# Nanobody variants against the TonB C-terminal domain

The target was the C-terminal region of a TonB protein from Sphingomonadaceae. The site combined strands with neighboring loops and a helix, mixing hydrophobic and charged side chains.

Target sequence: MSFLGFAIATSLQAATPAAAAMPPMPEDLNEIPIAEFRNKPTYAYRESLKAKKLTKGCEPTRKVNDGEYYFVSVVMLTDGAGGLKRVTPVSIDCPPLEEYVARYFARTGKDNMQPTADGKPAWRRTMLKFYW

Starting nanobody: QVKLQESGGGLVQPGESLTLSCAVSVRDFSTLDLGWYRQAPGKQREMVASITNKGSTNYLDSVKGRFTVSRDNTKNTVKLQMNSLKPEDTAIYYCNAKSFSPPLFQQYWGQGTQVTVSS

Co-folded model of the target and the binder:
């Protein structure tokens, strides 16, 4: 089952007009531009050890001869001025790791997004890669 | 806008063969990694066979030598040839497609097709 239609369906309520306008999340995530950060987040060995425990019972996103990869993508809603309004993980059928990665980018993207050209909120996409 | 449609399931006797087929509606089929998963009642879904966009294959140990996965990039299909079927192969079989366009990874599932091997 495709997970794209279930990107935490809070978007309908967010279309409430007079509040901060929240653009709808595009249905084709490939149309979402790549996130740019003021200071590029650095993935550390300690984060790797924490994340590894969260893969218990999950299938890797890719298996190659010498290892198992977990690619966890998120879409992030910027406020347009360098802030961050939302982080939504793209499902890989491993909710604990998805939530961990979403929290990682919520932390590292806070007040750390490049402003948008028009100053308006926009969706951006990024990913963490784990290899064990 | 990626749709997967499985076909070819059914009821068979032990030792018989089935071919599952999955039609994948997508623009860039040749860039996808494809696979077959199965889920028996009361069990977790498990990978049965996979084939990368470059043609490299991988199989669950219990089906190796009996099952063969293949892909046809001109017809946008992935197939699973299942030979020497056993009752323990009874399950719903799902087609899976994985799209990797960094920094985006997505996967897509079909609705499944039932394979029943009578005992």
């Amino acid at each position: 089952m495709s997970f794209l239609g279930f990107a935490i369906a809070t978007s309908l309520q967010a279309a409430t007009p007079a509040a901060a306008a929240m653009p709808p999340m595009p249905e084709d995530l490939n149309e979402i531009p790549i996130a740019e950060f003021r200071n590029k987040p650095t993935y550390a060995y300690r984060e790797s050890l924490k994340a590894k425990k969260l893969t218990k019972g999950c299938e890797p996103t890719r298996k190659v001869n010498d290892g198992e990869y977990y690619f966890v993508s998120v879409v992030m809603l910027t406020d347009g001025a360098g802030g961050l309004k939302r982080v939504t993980p793209v499902s890989i059928d491993c909710p604990p790791l998805e939530e961990y990665v979403a929290r990682y980018f919520a932390r590292t993207g806070k007040d750390n997004m490049q402003p948008t050209a028009d100053g308006k909120p926009a969706w951006r996409r990024t990913m963490l890669k784990f290899y064990w | 806008q990626v749709k997967l449609q499985e076909s070819g399931g059914g009821l068979v006797q032990p030792g018989e063969s089935l071919t599952l087929s999955c039609a994948v509606s997508v623009r860039d089929f040749s860039t996808l990694d494809l696979g077959w998963y199965r889920q028996a009642p009361g069990k977790q879904r498990e990978m049965v066979a996979s084939i990368t966009n470059k043609g490299s294959t991988n199989y669950l140990d219990s089906v190796k030598g009996r099952f063969t996965v293949s892909r046809d990039n001109t017809k946008n299909t992935v197939k699973l040839q299942m030979n020497s079927l056993k009752p323990e192969d009874t399950a719903i079989y799902y087609c899976n497609a994985k799209s990797f366009s960094p920094p985006l990874f997505q996967q897509y599932w079909g609705q499944g097709t039932q394979v029943t091997v009578s005992s």

Numbering is sequential along each chain and follows no antibody scheme. All structures were predicted, and each swap's effect was judged from a computed assessment of the interface, with nothing measured.

The starting nanobody bound mainly through CDR3 in the model, reaching target residues including L29, I34, T61, F71, I92 and R125. Its D33 in CDR1 paired with target R62, and its framework W109 hydrogen-bonded to target D93. Each variant was built on and compared with the incumbent, the best design up to then.

## 1. P102L

Computed binding went up with P102L in CDR3, which became the incumbent. Proline had only grazed target R125, whereas leucine lay against target F71 and M127. Reaching this hydrophobic pair probably outweighed the contacts that binder F100 lost with M127 and binder P103 with R125.

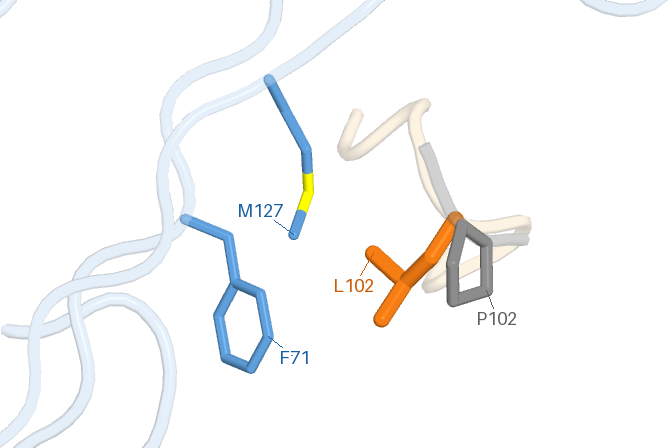
P102L beside target F71 and M127, with the old side chain gray, the new one orange and target residues blue. Each close-up shows one of several predicted models, with close polar atoms joined by dashes; only those that persist from model to model count as bonds in the text.

## 2. F105G

F105G in CDR3 was predicted to be severely damaging, leaving no reliable pose. The phenylalanine had rested against target T61, F71 and I92 while its backbone hydrogen-bonded to S73. Glycine presumably emptied that space and loosened the backbone.

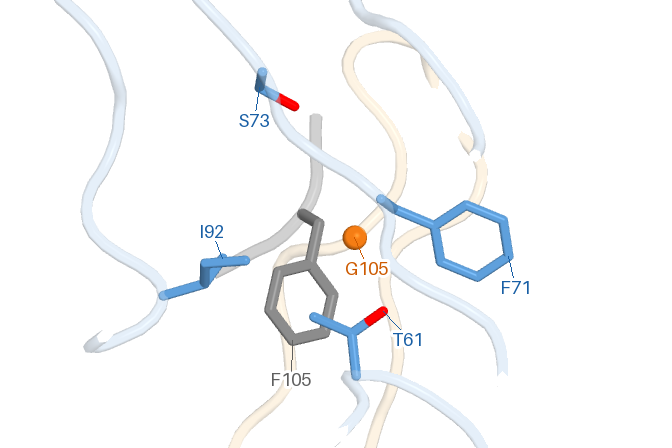
F105G with target T61, F71, S73 and I92.

## 3. P103S

P103S in CDR3 was predicted to be advantageous and was kept. Proline had touched target I34, T126 and M127 and made a backbone hydrogen bond to S73; serine retained only I34. The benefit may have come from letting the loop resettle. Binder S101 gained a hydrogen bond to target N30, and binder L102 left F71 and M127 for I34 and a backbone bond to R125.

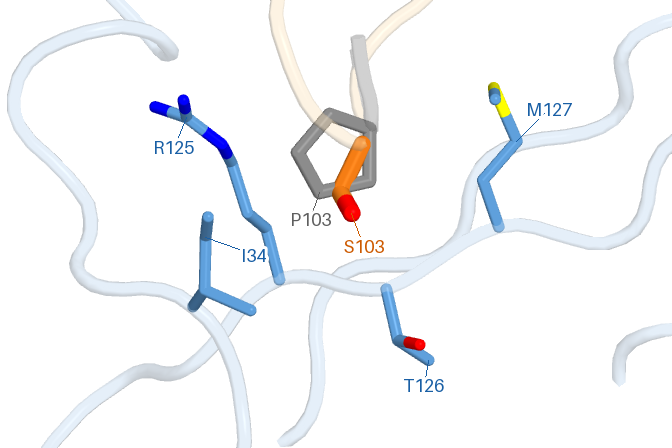
P103S with target I34, R125, T126 and M127.

## 4. F105Y

F105Y was predicted to be harmless, but the incumbent stayed. Tyrosine preserved the contacts with target T61, F71, I92 and S73, suggesting room for a hydroxyl. Binder framework Y37 also gained a hydrogen bond to target E59, without evident benefit.

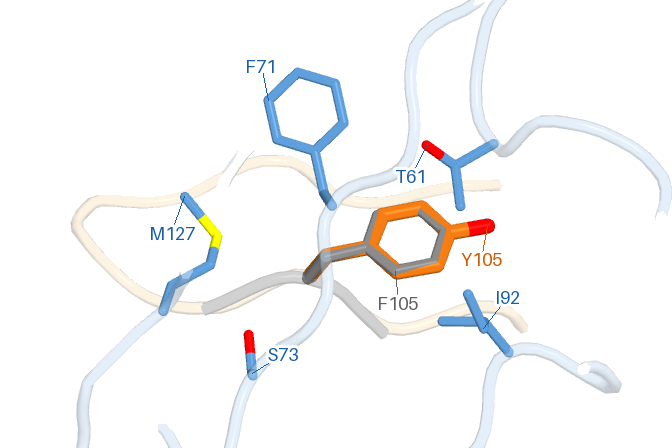
F105Y with target T61, F71, S73, I92 and M127.

## 5. L102H

Computed binding held about level with L102H, which was not adopted. Histidine, like leucine, touched target I34 and bonded through its backbone to R125, so the position apparently accepted some polarity.

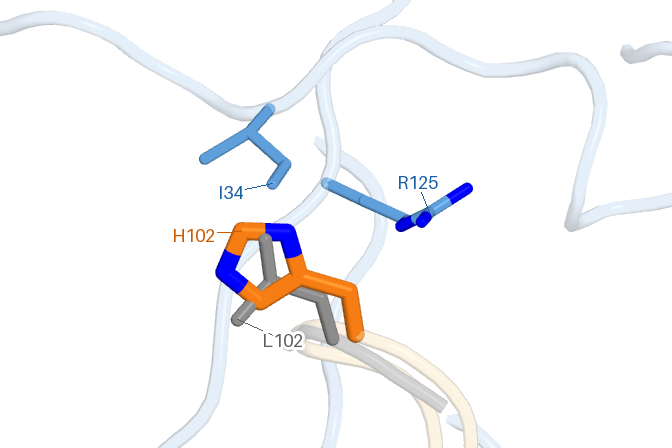
L102H beside target I34 and R125.

## 6. D33H

Computed binding fell sharply with D33H in CDR1, and the complex could not be modelled with confidence. Aspartate had formed a salt bridge with target R62, a charge pairing that histidine could not supply.

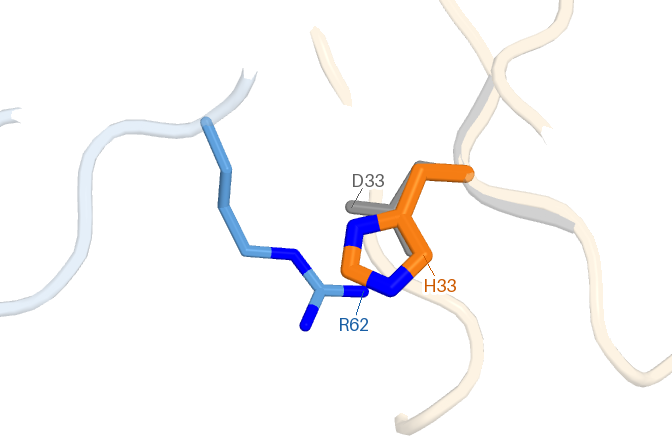
D33H near target R62, with the variant overlaid on the earlier pose.

## 7. F100S

F100S in CDR3 was computed to be strongly unfavorable and yielded no dependable pose. The ring had lain against target R62 and F71. Serine was probably too small to cover either the arginine's long side chain or the aromatic surface.

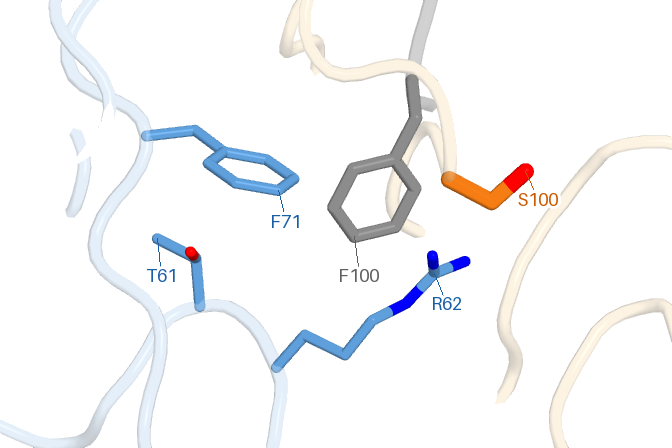
F100S near target T61, R62 and F71, with the variant overlaid on the earlier pose.

## 8. Q107K

Q107K in CDR3 was predicted to be helpful and became the incumbent. Glutamine had hydrogen-bonded to target D93 and the I92 backbone. Lysine kept the backbone bond, leaned against I92 and formed salt bridges with both E59 and D93. A positive charge between two acids was the likely advantage. Binder Y37 also engaged E59, and binder F100 took over the T61 contact from K98.

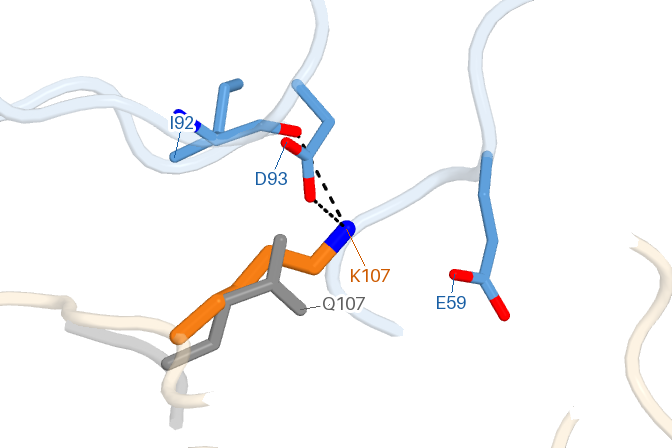
Q107K with target E59, I92 and D93.

## 9. L104R

L104R in CDR3 was far inferior by the score, with no trustworthy pose. Leucine had nestled against L29 and N30 on the target's helix. A long, charged side chain probably fitted poorly there, and nearby target R125 may have repelled it.

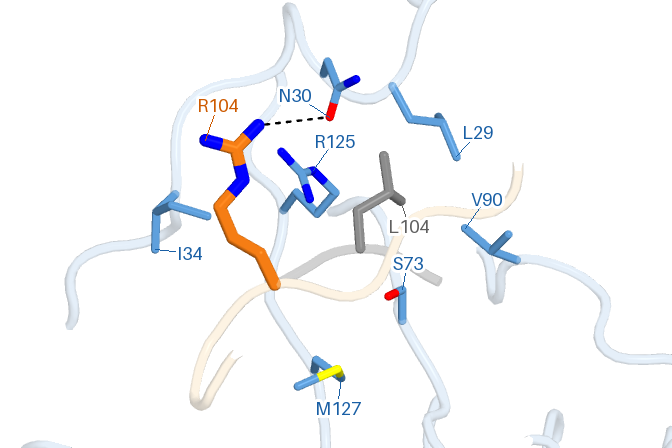
L104R among target L29, N30, I34, S73, V90, R125 and M127.

## 10. F105Y

Retried with K107 in place, F105Y was again predicted to be tolerated, and the incumbent remained. Either ring met target T61, F71 and I92 with the same backbone bond to S73, and the hydroxyl found no new partner.

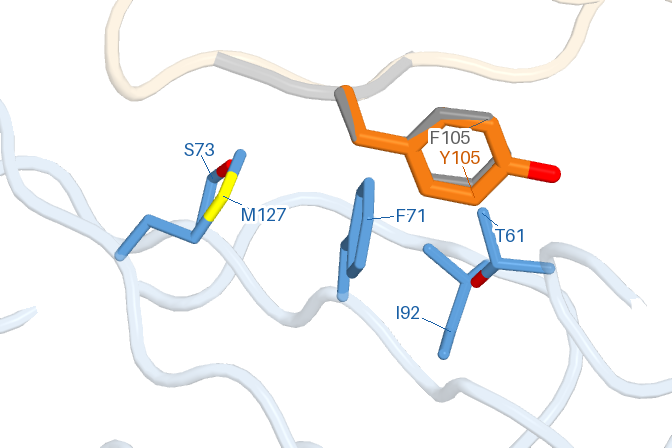
F105Y with target T61, F71, S73, I92 and M127.

## 11. L102W

Computed binding went down with L102W. Tryptophan kept leucine's contacts with target I34 and R125, and binder S103 even gained a backbone bond to R125. The contacts did not explain the decline, though the bulkier ring may have been awkward to accommodate.

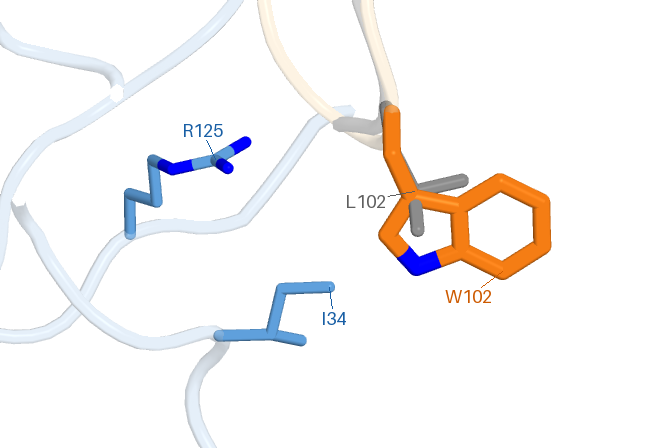
L102W beside target I34 and R125.

## 12. K98L, S101G and L104S

Together, the CDR3 swaps K98L, S101G and L104S were predicted to be very harmful, and no convincing pose emerged. In the incumbent, K98 had paired with target E59, S101 had hydrogen-bonded to N30, and L104 had touched L29 and N30. A charge, a hydroxyl and a hydrophobic group vanished at once, so no single swap could be blamed.

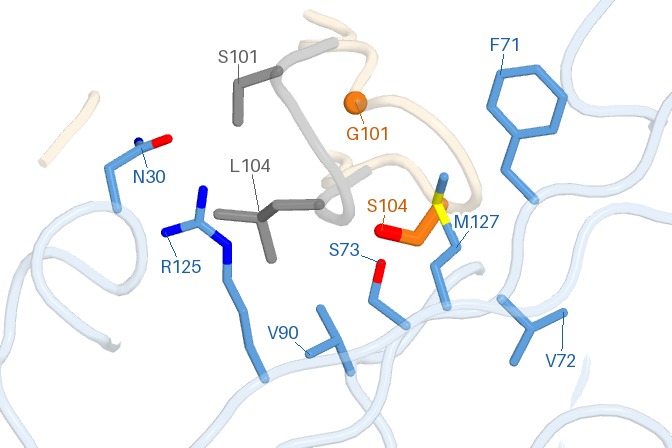
L104S and S101G near target N30, F71, S73, V90 and R125, with the variant overlaid on the earlier pose.

## 13. F100E

F100E sent computed binding steeply down and left the pose uncertain. Phenylalanine had covered target T61, R62 and F71. Although glutamate could in principle pair with R62, this result and F100S both suggested that the site needed a broad ring.

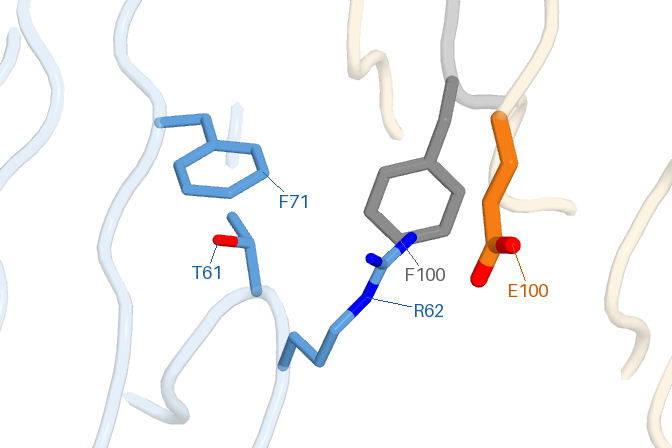
F100E with target T61, R62 and F71.

## 14. L104F

L104F was computed to be unfavorable. The ring kept target L29, gave up N30 and reached S73, V75, V90 and R125, while binder Q1 gained a backbone bond to target D28. However, binder F100 lost T61, S101 lost N30 and L102 lost I34. The larger residue seemed to win its contacts by displacing its neighbors.

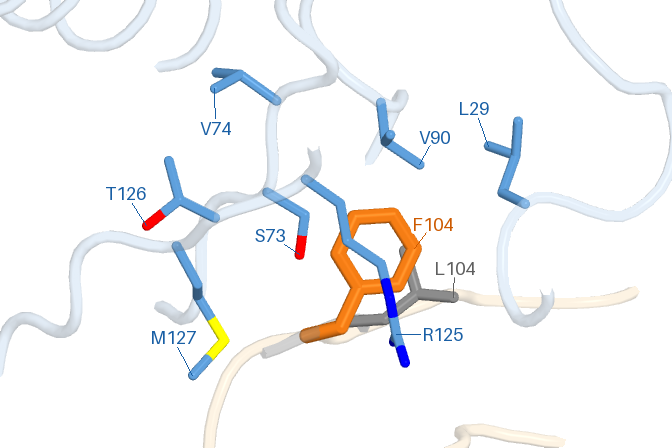
L104F among target L29, S73, V90, R125 and M127.

## 15. L102T, S103T and F105L

The combination of L102T, S103T and F105L was markedly inferior by the score. Binder T102 kept target I34 but lost the backbone bond to R125. T103 retained I34 and T126 and added hydrogen bonds to S73 and R125. L105 held T61, F71 and S73 but missed I92, and binder K107 lost its bridge to E59. The losses apparently outweighed the new bonds, though the swaps were not separated.

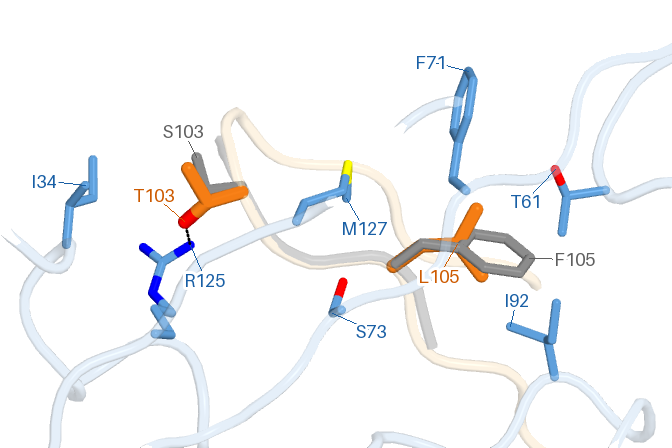
F105L and S103T with target I34, T61, F71, S73, I92 and R125.

## 16. F100Y, S103Y and F105Y

Computed binding rose with F100Y, S103Y and F105Y, and all three were carried forward. Binder Y100 kept target T61, R62 and F71 and added a hydrogen bond to the T61 backbone. Y103 retained I34 and T126 while adding M127 and a backbone bond to S73. Y105 reproduced the old contacts. Since F105Y alone had been neutral, the other swaps were likelier contributors, but neither was tested alone.

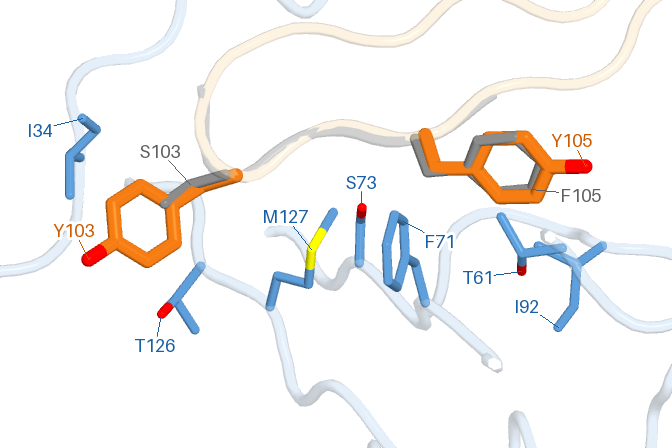
F105Y and S103Y with target I34, T61, F71, S73, I92, T126 and M127.

## 17. L102G, Y103F and K107Q

L102G, Y103F and K107Q were jointly predicted to be highly damaging. Binder G102 lost target I34 but kept its backbone bond to R125, and F103 matched tyrosine's contacts. Q107 made no stable contact where lysine had held E59, I92 and D93. Binder Y37 and K98 also released E59, while D33, T52 and N53 engaged target R62, suggesting that the nanobody had shifted.

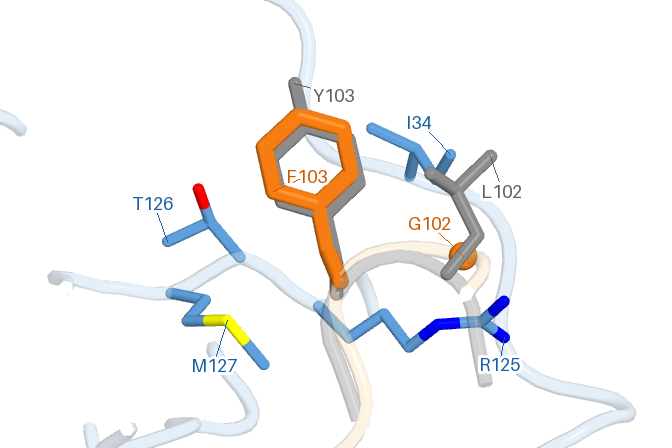
Y103F and L102G with target I34, R125, T126 and M127.

## 18. L102G

L102G alone was computed to be strongly unfavorable. The backbone bond to target R125 survived, but the I34 contact disappeared, as did the bridge from binder K107 to target E59. Glycine may have made the loop too flexible. This swap was thus enough for a large loss, without clearing the other two in the previous variant.

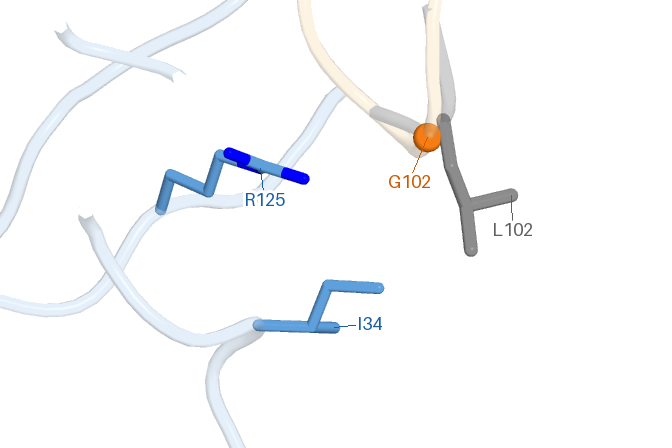
L102G beside target I34 and R125.

## The resulting design

Variant 16 was the best overall, carrying F100Y, P102L, S103Y (originally P103), F105Y and Q107K. It was far superior to the start by the score, with a confidently predicted interface.

Final nanobody: QVKLQESGGGLVQPGESLTLSCAVSVRDFSTLDLGWYRQAPGKQREMVASITNKGSTNYLDSVKGRFTVSRDNTKNTVKLQMNSLKPEDTAIYYCNAKSYSLYLYQKYWGQGTQVTVSS

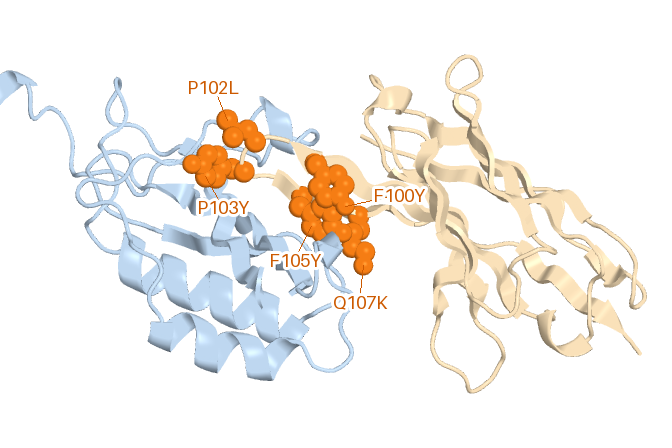
The final complex, with the target pale blue, the binder pale orange and side chains changed from the start as orange spheres.

## What the target wanted

The predictions favored aromatic rings at binder positions 100 and 105, covering target T61 and F71 and reaching R62 and I92, respectively. They favored lysine at 107 between target E59 and D93, with binder Y37, K98 and W109 also engaging those acids.

Medium-sized side chains suited two positions: leucine or histidine at 102 against target I34, and leucine at 104 against L29 and N30. At 103, serine outperformed proline, and tyrosine fitted against I34, T126 and M127 in the best combination. Binder S101 bonded to N30, and the CDR3 backbone to S73 and R125.

The predictions argued against glycine at 102 or 105, serine or glutamate at 100, tryptophan at 102, and arginine or phenylalanine at 104. They also favored keeping binder D33 over histidine, although its salt bridge to target R62 was absent from the final model.